Recognition of a DUF4878 domain-containing protein by a minibinder

The target is a DUF4878 domain-containing protein from the Chryseobacterium group, and the sequence used may represent a single domain.

Target sequence: MMKKKLLILLLSIFYTFSFSQNNYENTIKKDLTSFVQNMRSKDMDKAVEHIYPKYFNVVSKEQMKKILNLTYNNPAIKTTILDFKVLDVEKPEKINNEFFSFTNYRFKMNLKIDWTSFPNNQQIKAQISDGLYKKFGKENVIYSLKQDDYIINAKMKACAVSNNGNEWKFVIIDKNYKPELAKVLPEKILNKF

Its site spans helices, strands and loops, mixing hydrophobic side chains with lysines and exposed backbone groups. The binder, 63 residues long, meets it with two helices and the long loop between them.

Starting design: MKKELTEEELEEFFSLLQHYFRDGPFGSENAPPDPDSKPITFDEAARLIELFDRYLEQRKRRQ

Here is the predicted structure of the unmutated complex.
Amino acid sequence: MMKKKLLILLLSIFYTFSFSQNNYENTIKKDLTSFVQNMRSKDMDKAVEHIYPKYFNVVSKEQMKKILNLTYNNPAIKTTILDFKVLDVEKPEKINNEFFSFTNYRFKMNLKIDWTSFPNNQQIKAQISDGLYKKFGKENVIYSLKQDDYIINAKMKACAVSNNGNEWKFVIIDKNYKPELAKVLPEKILNKF
Amino acid sequence: MKKELTEEELEEFFSLLQHYFRDGPFGSENAPPDPDSKPITFDEAARLIELFDRYLEQRKRRQ
């Protein structure tokens, strides 16, 4: 008799605890998907709202919007995100009343450059192609002679940050920008990439 | 009749553009960083954006 009431209580506690632990995967995935969808739809005003606000101490929100537009909303360099998938979400770590989680994701994009807009287009094409191959790896950049475009498979890492475990803002991780990210992320997080 | 990019500015623009696509701030886990290549700075990105805006304006006027 008393054992049934204790068992029900323990199951309720376990269920609540399990639900809480899994919630971060769903909320991070939702917010990261929204971030990518805003970039996909070329709404950089909404896209920058997904960026962890401390990053704007390194580069202003207005400058970040310009950088996003340069990358994903450029009329001479047409970018179409074809596909996006969250690969995994690490368990959040609490540091100074904030939760930090590394999230791996991938996307495939079509990149079509208007070469007629550039003088000496063969030399410039070779230089830009070399840049893409070095950035993404040659095996992940497929040039189509017939379409005169690129298909790029990009694997990415972001750090999701939250003060409540439910609403997440992102820092895109780039090892080459570690000195700048040191002004944004805790040392413990910085040491993990 | 002005604000057109000079030959030097066009070369700077394409150099920064290549640099940005290789080492821009949006990361990639596909390839390790090249220790001999330096990431584009935010000042260089701002310069690239200025040159690109002028380039697109110049192109629009010619169409």
């Amino acid at each position: 008799m008393m054992k049934k009431k204790l068992l029900i209580l323990l199951l309720s506690i376990f269920y609540t605890f399990s639900f809480s632990q899994n919630n971060y995967e769903n909320t991070i995935k939702k917010d990261l998907t929204s971030f990518v969808q805003n970039m996909r739809s070329k709404d950089m005003d909404k896209a920058v709202e997904h960026i962890y606000p401390k990053y704007f101490n390194v580069v202003s929100k207005e400058q970040m919007k310009k950088i996003l537009n340069l990358t994903y909303n450029n009329p001479a360099i047409k970018t179409t995100i074809l596909d996006f998938k969250v690969l995994d979400v690490e368990k959040p770590e609490k540091i100074n009343n904030e939760f930090f989680s590394f999230t791996n994701y991938r996307f495939k994009m079509n990149l079509k450059i208007d070469w007629t807009s550039f003088p000496n287009n063969q030399q410039i094409k070779a230089q830009i192609s070399d840049g893409l191959y070095k950035k993404f790896g040659k095996e992940n950049v497929i040039y189509s002679l017939k379409q005169d475009d690129y298909i790029i498979n990009a694997k990415m890492k972001a750090c999701a940050v939250s003060n409540n475990g439910n609403e997440w803002k992102f820092v895109i991780i780039d090892k080459n920008y570690k000195p700048e990210l040191a002004k944004v992320l805790p040392e413990k997080i910085l040491n993990k990439f | 009749m002005k604000k057109e990019l000079t030959e030097e500015e066009l070369e700077e623009f394409f150099s920064l553009l290549q640099h940005y696509f290789r080492d821009g701030p949006f990361g990639s886990e596909n390839a390790p960083p090249d220790p001999d290549s330096k990431p584009i700075t935010f000042d260089e990105a701002a310069r690239l954006i200025e040159l690109f805006d002028r380039y697109l304006e110049q192109r629009k006027r010619r169409q």

The structures and binding outcomes described here are all computational predictions, not measurements. Each variant is made from the working design, the best binder up to that point, and every mutation is in the binder.

1. The predicted binding verdict on Phe26Met/Ser28Leu is steady. In the binder's loop, Phe26 lies against target Met64, Ile67, Leu68 and Thr71, whereas methionine moves to target Lys135 and Phe136 and makes a backbone hydrogen bond to Asp174. Leu28 keeps serine's contact with target Phe136 and adds Lys135 and Met156. One patch of packing seems to be traded for another, and the starting design is kept.

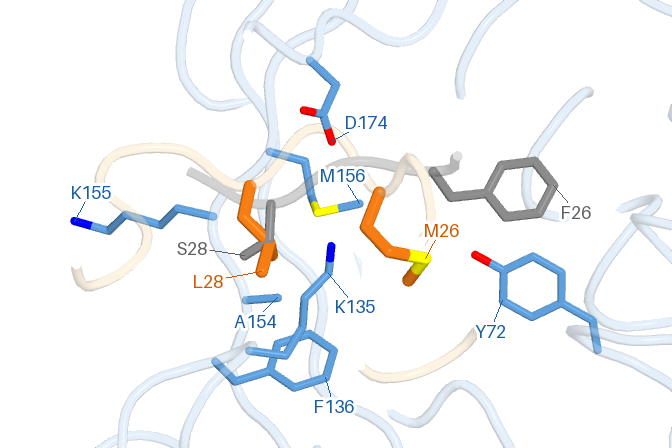
Phe26Met/Ser28Leu near target Lys135, Phe136, Met156 and Asp174, with old side chains gray, new ones orange and target residues blue. These views use one predicted model apiece and draw its polar contacts as dashes; the discussion ignores those that don't recur across predictions.

2. The Pro25Ala/Tyr55Phe variant looks like a step backward in predicted binding. Alanine gives up the loop proline's contact with target Tyr177. In the second helix, Phe55 still rests on target Ser117 and Phe118 but has no hydroxyl to hydrogen-bond to their backbone. Either loss could be responsible.

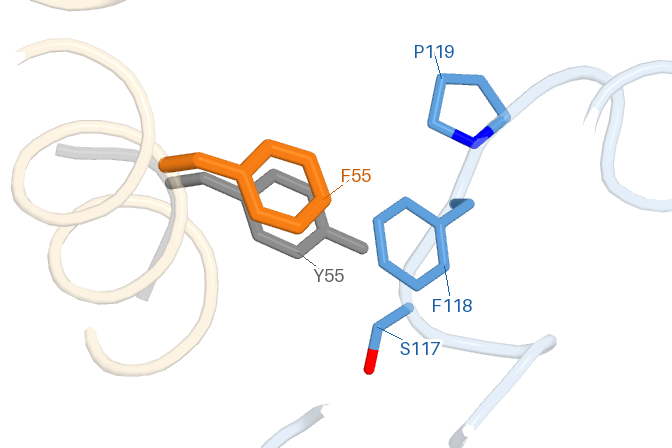
Binder Tyr55Phe beside target Ser117, Phe118 and Pro119.

3. The computed outcome of Phe42Tyr/Ala46Phe is a gain in binding. Both positions lie in the second helix. Tyr42 stays against target Val58, Val59 and Ile67 and adds packing and a hydrogen bond with the target's Tyr55. Where Ala46 only grazes target Gln63, phenylalanine covers Val59, Gln63 and Ile67. Fuller coverage of this largely nonpolar surface and the new polar bond may both help, and the pair enters the working design.

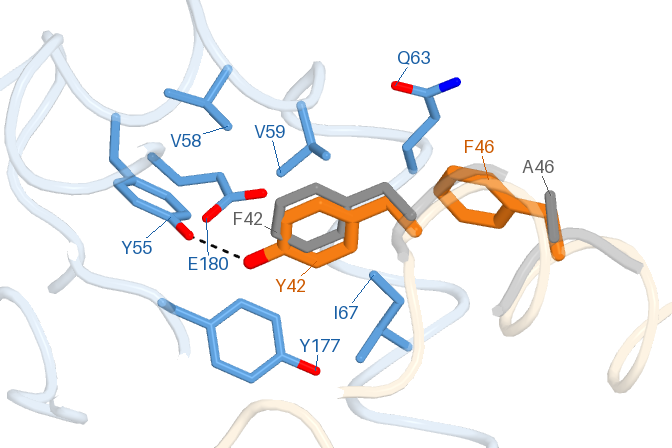
Phe42Tyr/Ala46Phe with target Tyr55, Val58, Val59, Gln63 and Ile67.

4. With Tyr20Met/Pro39Val, predicted binding goes down. Tyr20, in the first helix, lies on target Leu70 and Thr71 and hydrogen-bonds to the threonine, while methionine scarcely reaches Leu70. In the loop, Val39 keeps proline's contact with target Tyr177 but loses Asn176. New hydrogen bonds from the second helix apparently do not compensate.

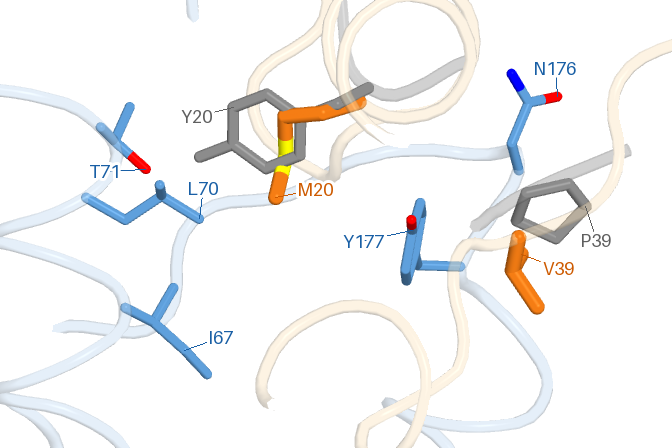
Tyr20Met/Pro39Val with target Leu70, Thr71, Asn176 and Tyr177.

5. Under Glu29Gln/Leu48Met, the interface is expected to weaken. Loop residue 29 retains its backbone pairing with target Lys155 and its packing along Lys155 to Lys157, and gains a hydrogen bond to the Ile173 backbone. In the second helix, Met48 touches target Leu70 as leucine does. The cost may lie in removing a negative charge beside two lysines, or in the lost bond from binder Ser28 to the target's Lys135 backbone.

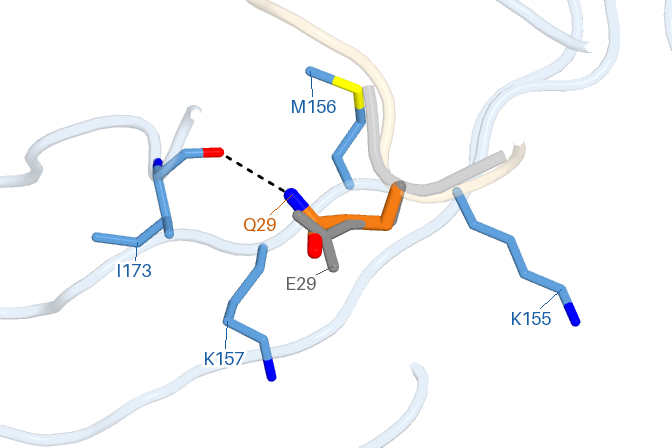
Glu29Gln beside target Lys155, Met156, Lys157 and Ile173.

6. For Asn30Thr/Asp34Gln, the verdict is worsened binding in the prediction. Asn30 ties the loop to the backbone of target Phe136, Asn153 and Lys155, and the shorter, branched threonine exchanges those hydrogen bonds for one with Asn140. Gln34 settles against target Lys134, which aspartate only skims. Losing an amide well suited to backbone groups plausibly outweighs that gain.

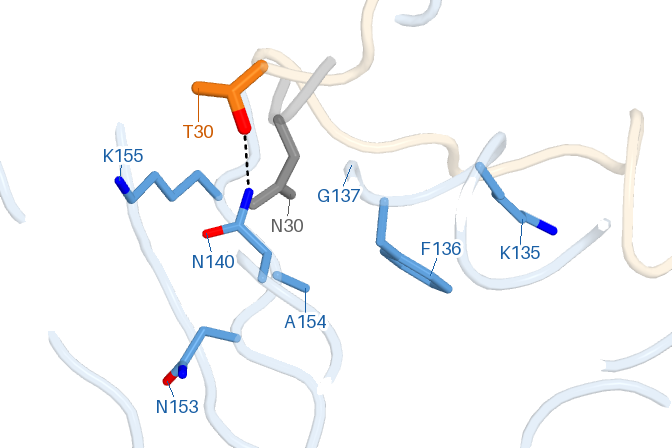
Asn30Thr among target Phe136, Asn140, Asn153 and Lys155.

7. As modelled, Pro25Ile/Asn30Gln looks like a setback. Ile25 keeps the contact with target Tyr177 and adds Ile67. Gln30 preserves the hydrogen bonds to the backbone of target Asn153 and Lys155 and reaches Asn140, but leaves Phe136. These contacts do not clearly explain the decline, although a loop without this proline may hold its shape less well.

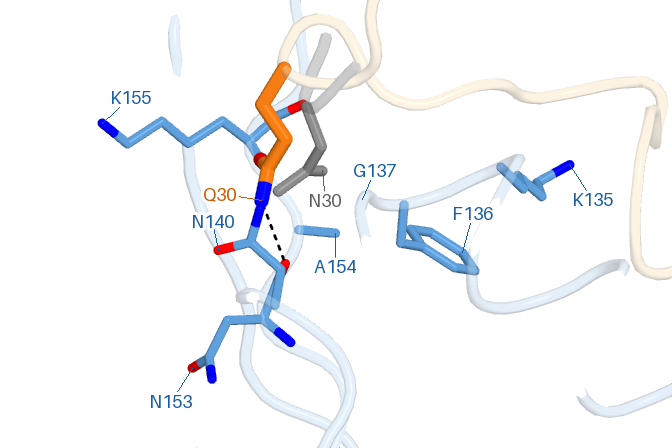
Asn30Gln among target Phe136, Asn140, Asn153 and Lys155.

8. The predicted outcome of Tyr20Lys/Phe46Tyr is a loss of binding. Lys20 still lies along target Leu70 and Thr71, but without tyrosine's hydrogen bond. Tyr46 gains a hydrogen bond to target Gln63 while withdrawing from Val59 and Ile67. Both mutations bring more polar groups to largely nonpolar surfaces, and either may be at fault.

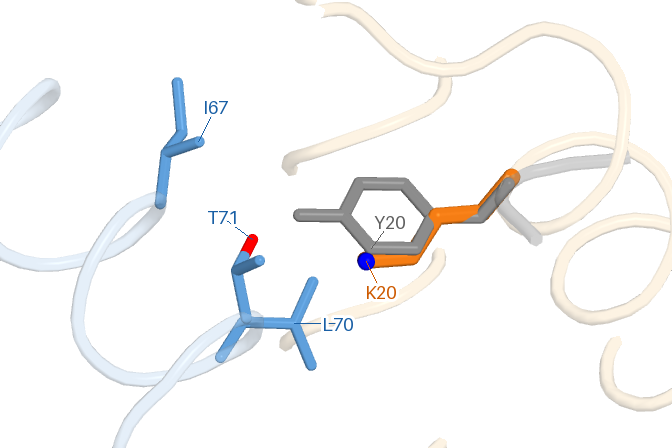
Tyr20Lys beside target Ile67, Leu70 and Thr71.

9. With Pro25Asp/Ala45Asp, computed binding falls. Asp25 replaces packing on target Tyr177 with a hydrogen bond, and the backbone of binder Asp23 loses its own bond to that tyrosine. In the second helix, Ala45 merely brushes target Leu70, and aspartate sits just as loosely by Ile67 and Leu70. Those hydrophobic neighbors probably offer a carboxylate little in return for displaced water.

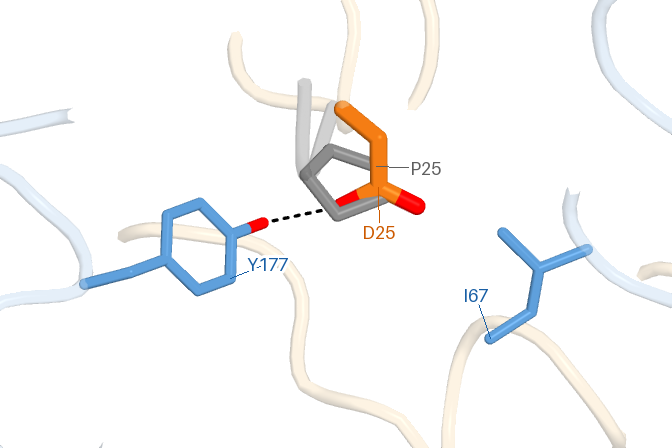
Pro25Asp with target Ile67 and Tyr177.

10. Under Leu17Phe/Ser28Pro, the interface is predicted to become stronger. In the first helix, Phe17 extends leucine's contact with target Phe118 to Ile77 and Ile128. Pro28 gives up serine's hydrogen bond to target Lys135 but rests on both Lys135 and Phe136. Nearby, the backbone of binder Pro25 now bonds to that lysine, and binder Phe26 shifts from target Thr71 to Tyr72 and Ile172. Better hydrophobic filling and a stiffer loop may each contribute, and both mutations are carried forward.

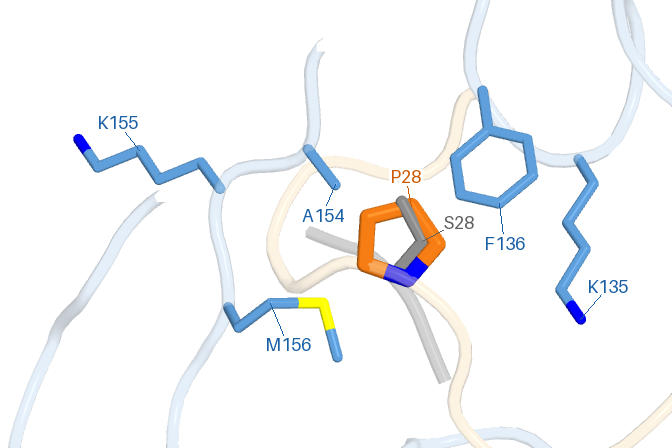
Ser28Pro beside target Lys135, Phe136 and Met156.

11. The computed verdict on Gly24Ala/Pro28Gly is greatly worsened binding. Ala24 keeps glycine's backbone hydrogen bond to target Lys135, but Gly28 has almost none of proline's packing. The loop also loses backbone bonds from Pro25 to target Lys135 and from Gly27 to target Asp174. Added freedom at position 28, restriction at position 24, or both may disturb its conformation.

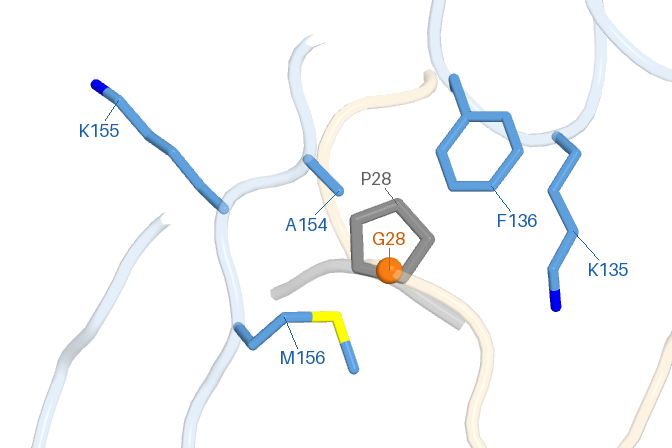
Pro28Gly beside target Lys135, Phe136, Lys155 and Met156.

12. The Glu29Asp/Pro32Glu variant looks like a step backward in the prediction. Asp29 preserves the charge, the backbone pairing with target Lys155 and the packing on Met156 and Lys157. Pro32 sits against target Gly137, whereas glutamate finds no lasting partner. The lost contact and a looser loop at position 32 are plausible causes.

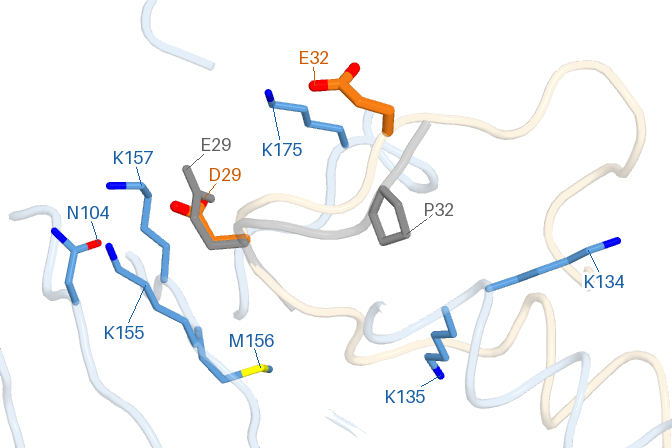
Glu29Asp/Pro32Glu with target Lys134, Lys135, Lys155, Met156 and Lys157.

13. The outcome of Glu29Asp/Asn30Asp is no real change in predicted binding. Asp29 again reproduces glutamate's contacts. Asn30 by now has only a glancing hold on target Asn140 and Lys155, so there may be little to lose when aspartate replaces it and leans on that lysine. The result points toward Pro32Glu as the liability in the preceding variant, without proving it. The working design is unchanged.

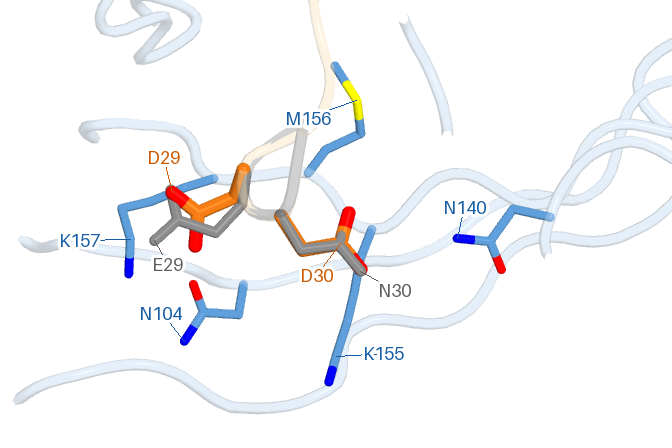
Glu29Asp/Asn30Asp with target Asn140, Lys155, Met156 and Lys157.

14. With Leu10Met/Phe21Ala, modelled binding stays put. In the first helix, Phe21 nestles among target Ile77, Leu111, Ile113, Ile128 and Leu132, of which alanine retains only Ile128. Met10 reaches target Pro119, where leucine has no stable contact, and binder Tyr55 and Arg59 gain contacts with target Pro119 and Ser117, respectively. These gains may compensate, but they hardly explain why so much packing can be spared. Neither mutation is adopted.

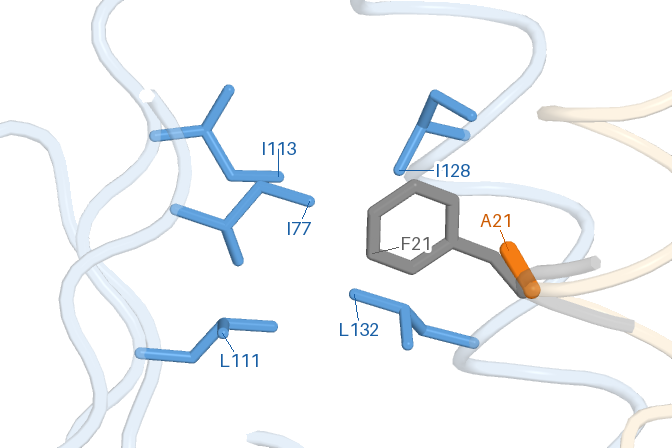
Phe21Ala among target Ile77, Leu111, Ile113, Ile128 and Leu132.

15. Under Pro28Phe/Ile40Leu, the interface is expected to become much weaker. In the loop, Leu40 keeps isoleucine's backbone hydrogen bond to target Tyr177, and Phe28 adds target Phe107, Ala154 and Met156 to proline's contacts. However, binder Pro25 loses its bond to target Lys135, and binder Phe26 and Phe21 leave target Tyr72 and Leu111, respectively. The large ring may win its contacts by displacing its neighbors, and the variant is set aside.

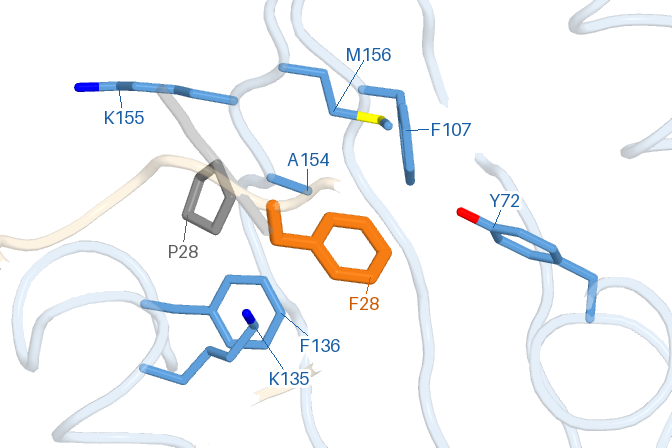
Pro28Phe among target Tyr72, Phe107, Lys135, Phe136 and Met156.

The best design overall is variant 10, which carries Leu17Phe/Ser28Pro/Phe42Tyr/Ala46Phe. It is predicted to bind far better than the starting design, and its interface is modelled with confidence.

Final design: MKKELTEEELEEFFSLFQHYFRDGPFGPENAPPDPDSKPITYDEAFRLIELFDRYLEQRKRRQ

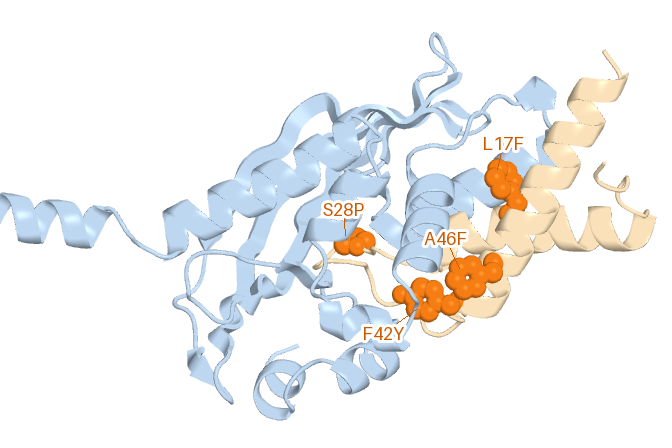
The final complex, with the target pale blue, the binder pale orange and the side chains that differ from the start as orange spheres.

The predictions favor a binder whose helices lay aromatic side chains over the target's hydrophobic patches: Phe17 against target Ile77, Phe118 and Ile128, and Tyr42 and Phe46 around target Val59 and Ile67. Tyrosine is favored where its hydroxyl finds a partner while the ring stays packed, as at binder positions 20, 42 and 55. Binder Phe21 packs extensively, yet alanine is tolerated there alongside Leu10Met.

In the binder's loop, the predictions favor prolines at 25, 28, 32 and 39, glycine at 24 and an acidic residue at 29, with the backbone positioned to bond to target Lys135, Lys155, Asp174 and Tyr177. They disfavor variants with glycine or phenylalanine at 28, a charge at 20 or 45, or a hydrogen bond gained at the expense of hydrophobic packing at 25 or 46. Because the mutations come in pairs, each single-position preference remains an inference.